# Variants of a nanobody against Rhodobacterales MutT

The target is a Rhodobacterales protein annotated as DNA mismatch repair protein MutT. The site spans helices near the end of its sequence, the loop between them and a neighbouring loop from earlier in the chain.

Target sequence: MTTAGEDFAGAKLAVFLGQDLLVIQRDDKPDIPYPGHWDLPGGGRESGESPAACALRETYEEVGLVLKPDLLIWSRAYQRPHGRVWFFAAHLPAETVSAVRFGDEGQGWALMAPETYCAHPMAVPHFADRLREYLAVRPV

The binder is a nanobody (VHH) of 116 residues.

Starting sequence: QLQLVESGGGLVQAGGSMRLSCAASGSISGYATGWHRQAPGKQRELVAAIKDGFSYYDDSVKGRFTISRDNTKNTVYLQMNSLKVEDTAVYYCARNGDPEPGLFYWGQGTQVTVSS

Co-folded model of the target and the binder:
């Protein structure tokens, strides 16, 4: 768990199903950041939860996957003007795709090669950069 | 303001090859830069993109098209091999507008016509 005094604003999770990254397309609304961009599961902190709990809760809400905390094999924190944000990675078998249940937020979901996400001009740019950091150090 | 200038389009027979170039007036290093195309009556679609040593290709062009970048010249290239009539389109160079969400910088487009 995070320390009781540590503030954080949100968490994201790079979920791999087999070799592919699970991505969510943001709503195409003119008044939100990154309209229509490919995003990762995640969102803002709620109710005093830890960063890991935030990422897992958002993943369940957005794509219906129930993940155990021990699947979070990598994490990195980044400082933003409104607080710390966390970025996690987890790997699941490719057949987990059959368990995906997309929620109501966003236009839909897809599987994308992680290298494709890193180059994609409609990927949220800072998540593409953070994914690149993970790919550089991930176990083979 | 960033300007993108495409060159290299034209007429080519099916099965032929063509190379497009996109010269940028400013830095493309660290940005996703690539090619979109728009065929008559269709929506503009992403064809290929490159960022930080990673590449994206639409399934319809994988194995036939190669994107590359020369950061010292601020230029992105699209090598198109084994061209098909279905590749006929106006090809646009684009760079994402990071940090400006939702903004892109677009070139004027170059016509590629593949004849049977």
């Amino acid at each position: 768990m995070t320390t009781a005094g540590e503030d954080f604003a949100g968490a994201k999770l790079a979920v791999f199903l087999g070799q592919d990254l699970l991505v969510i397309q943001r709503d195409d609304k003119p008044d939100i950041p990154y309209p229509g961009h490919w995003d990762l599961p995640g969102g803002g902190r709620e109710s005093g939860e830890s960063p890991a709990a935030c990422a897992l809760r958002e993943t369940y809400e957005e794509v219906g996957l129930v993940l155990k905390p021990d699947l979070l094999i990598w994490s990195r924190a980044y400082q933003r003007p409104h607080g710390r944000v966390w970025f996690f990675a987890a790997h699941l078998p490719a057949e987990t795709v059959s368990a995906v249940r997309f929620g109501d937020e966003g236009q839909g979901w897809a599987l994308m090669a992680p290298e494709t996400y890193c180059a994609h001009p409609m990927a949220v740019p800072h998540f593409a950069d953070r994914l690149r950091e993970y790919l550089a150090v991930r176990p083979v | 303001q960033l300007q993108l200038v495409e060159s290299g389009g034209g007429l080519v027979q099916a099965g032929g090859s063509m190379r497009l170039s996109c010269a940028a007036s400013g830095s493309i290093s660290g940005y996703a830069t690539g090619w979109h195309r728009q065929a008559p009556g269709k929506q503009r679609e992403l064809v290929a993109a490159i960022k930080d040593g990673f590449s994206y290709y639409d399934d319809s062009v994988k194995g036939r098209f190669t994107i590359s970048r020369d950061n010292t010249k601020n230029t992105v290239y699209l090598q198109m091999n084994s061209l098909k009539v279905e590749d006929t389109a106006v090809y646009y160079c684009a760079r994402n507008g990071d940090p400006e969400p939702g903004l892109f910088y677009w070139g004027q487009g170059t016509q590629v016509t593949v004849s049977s």

Residues are numbered sequentially along each chain, not by an antibody scheme. All structures and outcomes here are computed, and none rests on a binding measurement.

In the starting model, binder residues A32, L46, A49 and F104 gather around P121, in the target's H120–M122 loop. The binder's CDR2 meets the helices through K51, D52, F54 and Y56, while its CDR3 reaches target P33, Y34 and P125. Each variant is built from, and compared with, the best design so far, called the incumbent.

## P101D

Aspartate replaces binder P101, a CDR3 residue lying against target P33 and Y34. Versus the incumbent, the variant is predicted to be a much weaker binder, and it is dropped. No reliable binding pose emerges. A carboxylate is costly to strip of water and may be a poor match for these two target rings.

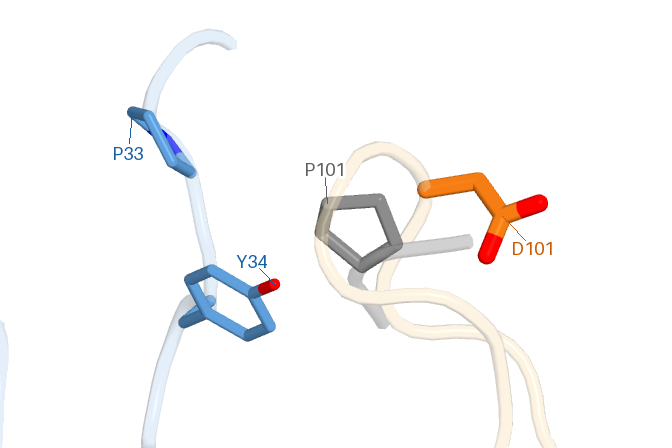
P101D overlaid on the earlier pose, with the old side chain gray, the new one orange and target P33 and Y34 blue. Here and below, any dashes link polar atoms that lie close in one sampled model; the text goes by what most predictions agree on, which may be fewer bonds.

## A32V/D52G/F104I

Binder A32 in CDR1 touches target P121, D52 forms a salt bridge with target R132, and F104 covers target P121 and M122. The computed effect of the three changes is strongly detrimental, so the starting design stays. The variant cannot be placed with confidence. Glycine cannot keep the salt bridge, and two β-branched side chains may fit poorly around P121, but these costs cannot be separated.

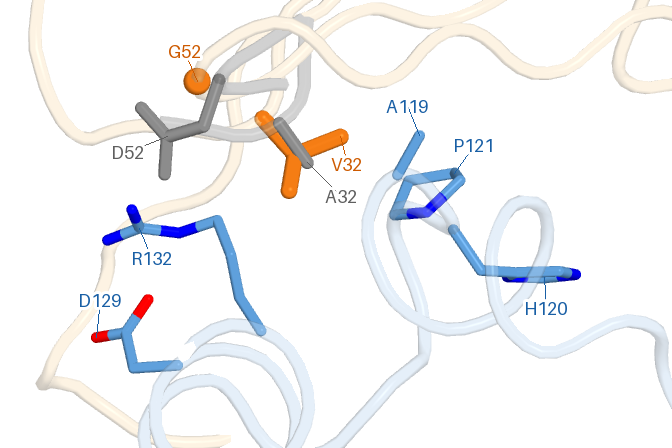
A32V and D52G, with target H120, P121, D129 and R132.

## I50V/S55G/N96R

All three binder residues make only glancing contact: I50 with target A119, S55 with E115, T116 and A119, and N96 with P121 and P125. For this variant, binding is expected to be stronger than the incumbent's, and it becomes the new incumbent.

V50 and G55 remain at the margin, whereas R96 in CDR3 hydrogen-bonds to target H37 and lies against H37 and P125. Arginine's length and hydrogen-bond donors plausibly span a gap that asparagine leaves open. It is the likeliest source of the gain, although it is not tested alone.

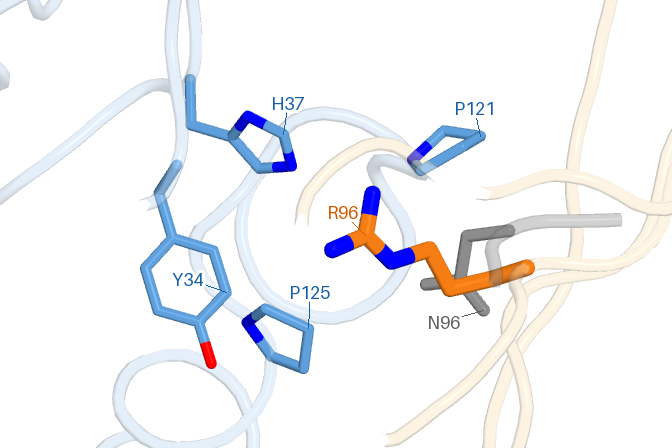
N96R, with target Y34, H37, P121 and P125.

## G55S/P99F

Binder G55, which grazes target E115, T116 and A119, returns to serine, and P99, which grazes target Y34, becomes phenylalanine. The predicted outcome is a gain in binding, and both changes are carried forward. S55 makes the same faint contacts, and F99 has no persistent partner on the target. The contacts do not explain this gain.

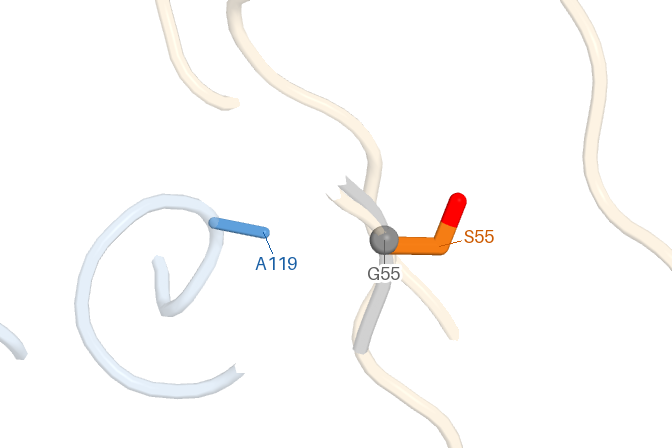
G55S, with target A119.

## R96K/G102P

Binder R96 now hydrogen-bonds to target H37 and the backbone of P121 and rests on P125, while binder G102 just reaches H37. In the models, the two changes appear to compromise binding severely, and neither is kept. No dependable pose is found. Lysine preserves the charge but lacks the broad guanidinium group that can serve two acceptors at once. Proline in place of glycine could also distort CDR3.

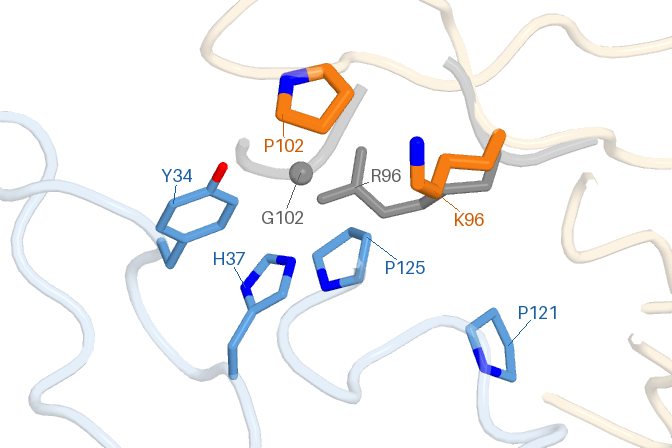
R96K and G102P overlaid on the earlier pose, with target Y34, H37, P121 and P125.

## D52E/R96F

Binder D52 pairs with target R132 close to the like-charged D129, and binder R96 links target H37 to the P121 backbone. Versus the incumbent, this variant is predicted to bind far more weakly and is discarded. Its placement is uncertain. Phenylalanine cannot supply arginine's hydrogen bonds, and the longer glutamate may misalign the salt bridge or press closer to D129.

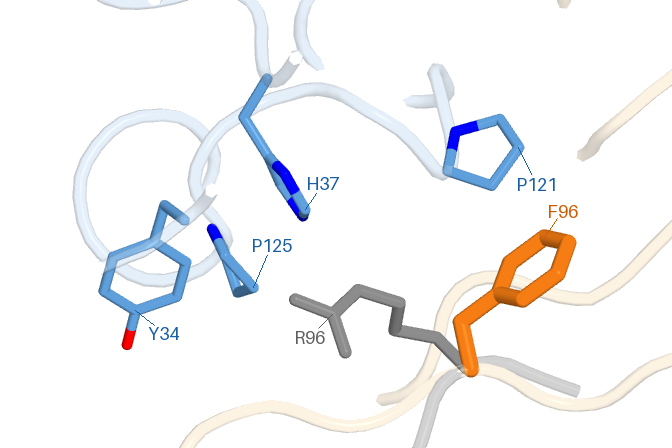
R96F overlaid on the earlier pose, with target Y34, H37, P121 and P125.

## A32T/R96N/F104Y

Binder A32, R96 and F104 all contact target P121, with R96 also reaching H37 and P125, and F104 reaching M122. The modelled effect on binding is highly unfavorable, and the incumbent stands. No convincing complex results. The return to asparagine probably forfeits the arginine hydrogen bonds, while the other changes bring hydroxyl groups to a largely nonpolar contact. Any of the three could contribute.

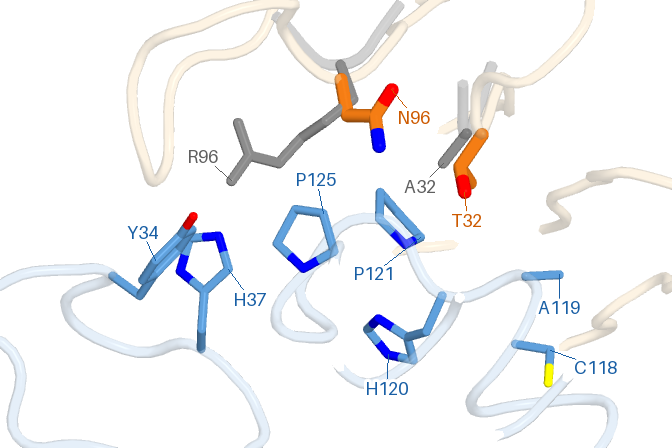
A32T and R96N, with target H37, H120, P121 and P125.

## F54R

Arginine replaces binder F54, which sits against target E115, C118, A119, R132 and L135 on the helices. Binding is expected to be much weaker than the incumbent's, so F54 stays. The variant has no well-defined pose. This single change suggests that the patch suits a nonpolar ring: arginine might pair with E115, but it would also put charge beside L135 and the positive R132.

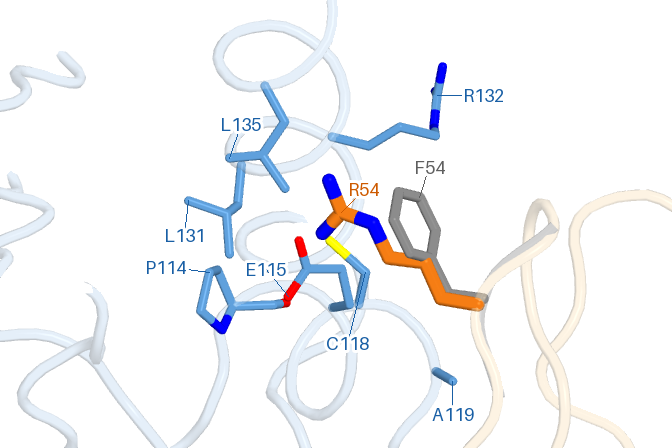
F54R overlaid on the earlier pose, with target E115, C118, A119, R132 and L135.

## R96Y

Tyrosine replaces binder R96, the partner of target H37, P121 and P125. The computed outcome is a large loss of binding, and the change is rejected. No trustworthy contacts can be assigned. With nothing else altered, this result supports a role for arginine itself, whose reach and multiple donors a rigid ring with one hydroxyl probably cannot reproduce.

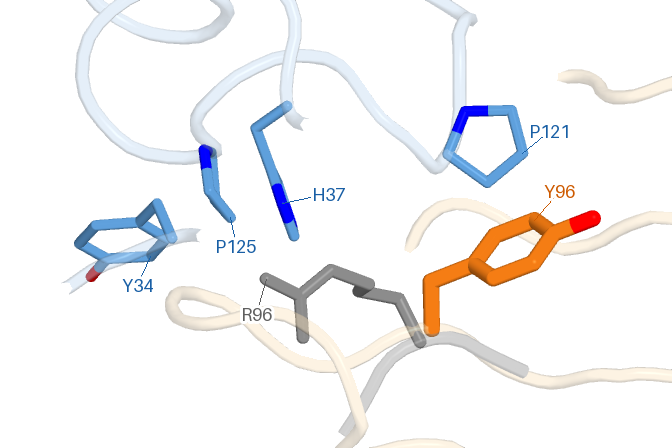
R96Y overlaid on the earlier pose, with target Y34, H37, P121 and P125.

## A32D/V50K/F54Y

Binder A32 touches target P121, V50 brushes A119, and F54 occupies the helical patch around C118 and L135. In the predictions, these changes appear to weaken binding greatly, and they are dropped.

The nanobody shifts, and none of the new side chains holds a steady contact. Binder K51 loses its salt bridge to target D129, and binder D52 no longer lies against R132. Instead, binder H36 meets target M122, Q43 meets target Q107, and R44 forms a salt bridge with target D28. Added charge and polarity at formerly nonpolar positions may disfavor the original pose, and the new contacts do not seem to compensate.

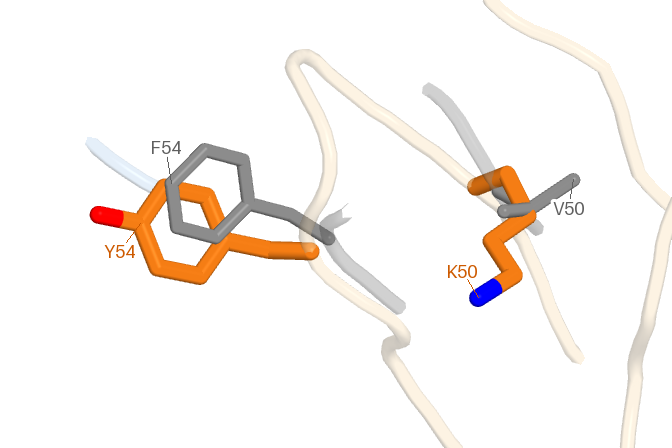
F54Y and V50K, with the old binder overlaid on the variant's pose and no target residue near enough to draw.

## A32V/K51Y/F99P

Binder A32 rests on target P121, K51 touches A119 and forms a salt bridge with D129, and F99 has no lasting contact. Versus the incumbent, the variant is modelled as by far the weaker binder and is set aside. Its pose is unresolved. Tyrosine cannot keep the charge pair, valine may crowd P121, and proline undoes part of an earlier favorable variant, so no single cause is established.

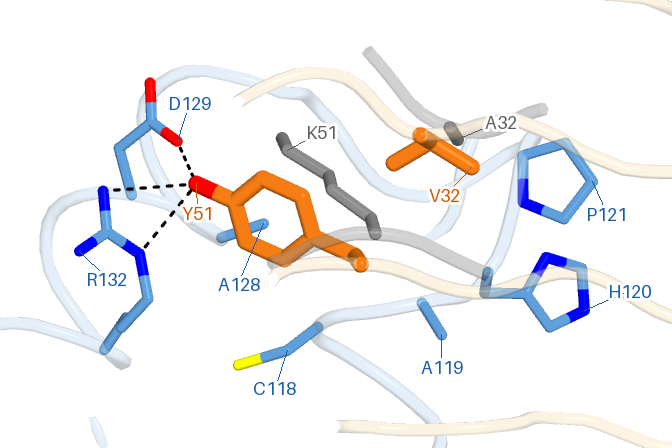
K51Y and A32V, with target A119, P121, D129 and R132.

## R96D/P101N

Binder R96 engages target H37, P121 and P125, while P101 now only skims target Y34 and P35. The predicted effect is sharply detrimental, and the incumbent is retained. No credible pose is obtained. Aspartate is short, oppositely charged and unable to donate a hydrogen bond to the P121 backbone. Given R96Y, losing arginine could suffice, which leaves the effect of P101N unknown.

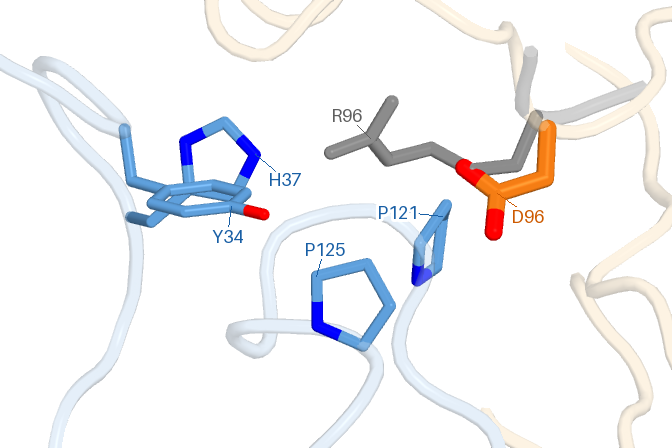
R96D overlaid on the earlier pose, with target Y34, H37, P121 and P125.

## Y56N/P101I/F104V

Binder Y56 lies against target T116 and H120, P101 lightly touches Y34 and P35, and F104 covers P121 and M122. Binding is expected to fall far below the incumbent's, and none of the changes is kept. The models do not settle on a pose. Replacing two aromatic rings with smaller groups probably thins the packing around the target's H120–M122 loop, though isoleucine at binder position 101 may also matter.

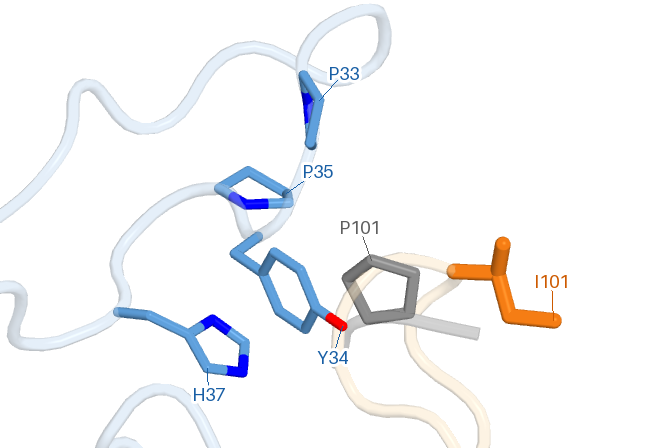
P101I overlaid on the earlier pose, with target P33, Y34, P35 and H37.

## P101S

Serine replaces binder P101, at the fringe of target Y34 and P35. The computed outcome is a gain in binding, and this variant becomes the incumbent.

S101 itself only brushes P35, but its neighbour E100 now lies against target P33 and forms a backbone-to-backbone hydrogen bond with Y34. Removing proline's constraint plausibly lets CDR3 settle against this loop. P101D also removes the ring, yet fares badly in the starting design, so serine's small, neutral side chain or the intervening changes may matter too.

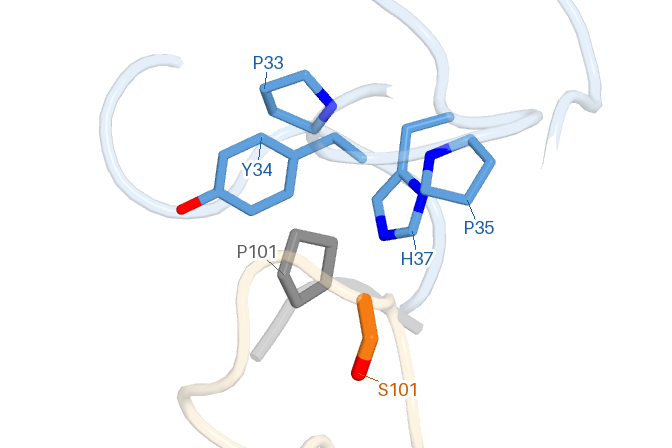
P101S, with target P33, Y34, P35 and H37.

## D52Y/F54L

Binder D52 and F54 both contact target R132, and F54 also meets E115, C118 and L135. As modelled, the pair of changes appears to compromise binding heavily and is not adopted. The variant lacks a reliable pose. Tyrosine removes the repulsion with target D129 but also the salt bridge, and leucine, although nonpolar, lacks phenylalanine's broad, flat face. Either could account for the loss.

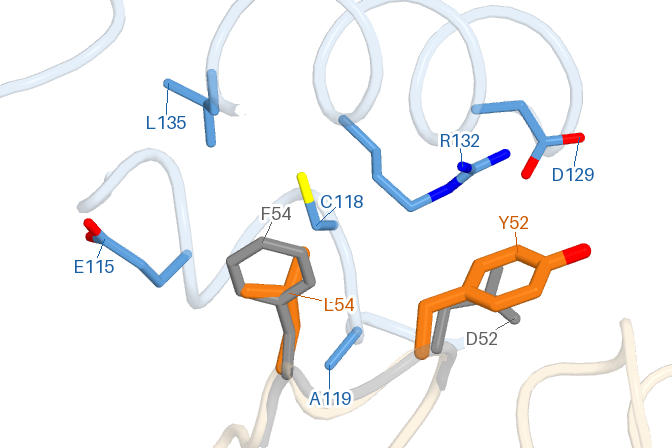
F54L and D52Y overlaid on the earlier pose, with target E115, C118, D129, R132 and L135.

## F54V

Valine replaces binder F54 against target E115, C118, R132 and L135. Versus the incumbent, the variant is predicted to be a much weaker binder, so phenylalanine remains. No clear binding mode emerges. Nonpolar character alone seems insufficient, probably because valine is too short to span the patch. Together with F54R, this suggests that both size and chemistry count here.

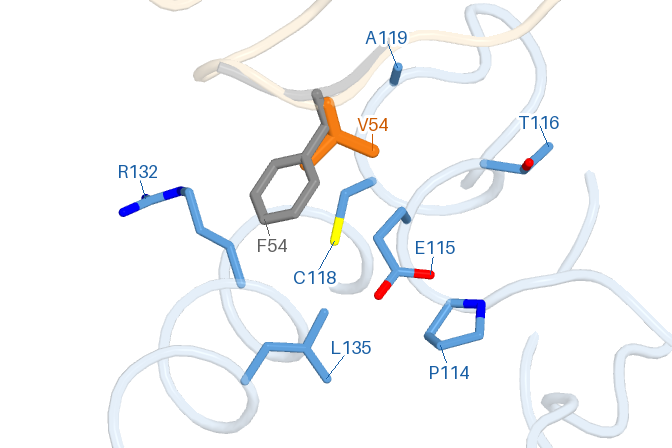
F54V overlaid on the earlier pose, with target E115, C118, R132 and L135.

## I50V/N96R/P99F/P101S and the target's preferences

The best design overall carries I50V/N96R/P99F/P101S and is predicted to bind far better than the start, with a confidently modelled interface.

Final sequence: QLQLVESGGGLVQAGGSMRLSCAASGSISGYATGWHRQAPGKQRELVAAVKDGFSYYDDSVKGRFTISRDNTKNTVYLQMNSLKVEDTAVYYCARRGDFESGLFYWGQGTQVTVSS

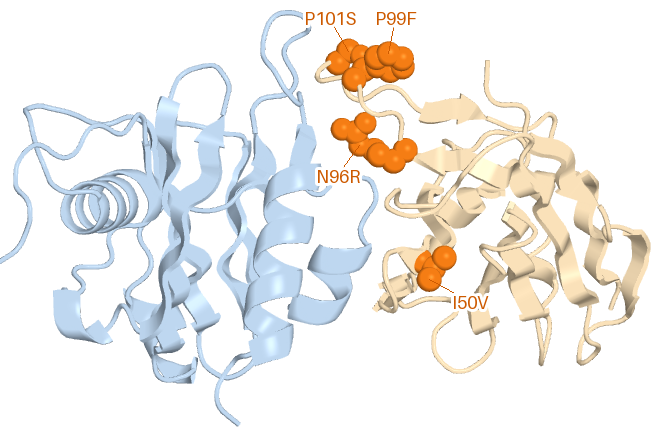
The final complex, with the target pale blue, the binder pale orange and side chains that differ from the start as orange spheres.

The predictions favor a nonpolar enclosure for target P121, built from small binder residues A32 and A49 and the larger L46 and F104, with Y56 alongside on target T116 and H120. On the helices, they favor phenylalanine at binder position 54, next to salt bridges from binder K51 to target D129 and binder D52 to target R132. In CDR3, they favor arginine at 96 to link target H37 with the P121 backbone, and serine at 101, which appears to let the E100 backbone pair with target Y34.

The predictions argue against shrinking or charging binder position 54, replacing R96, or placing aspartate at 101. Larger or polar groups at 32, loss of either salt bridge, and replacement of Y56 or F104 also look unfavorable, although that evidence comes only from combined changes. L46 and A49 are never varied, and the separate contributions of V50 and F99 remain unresolved.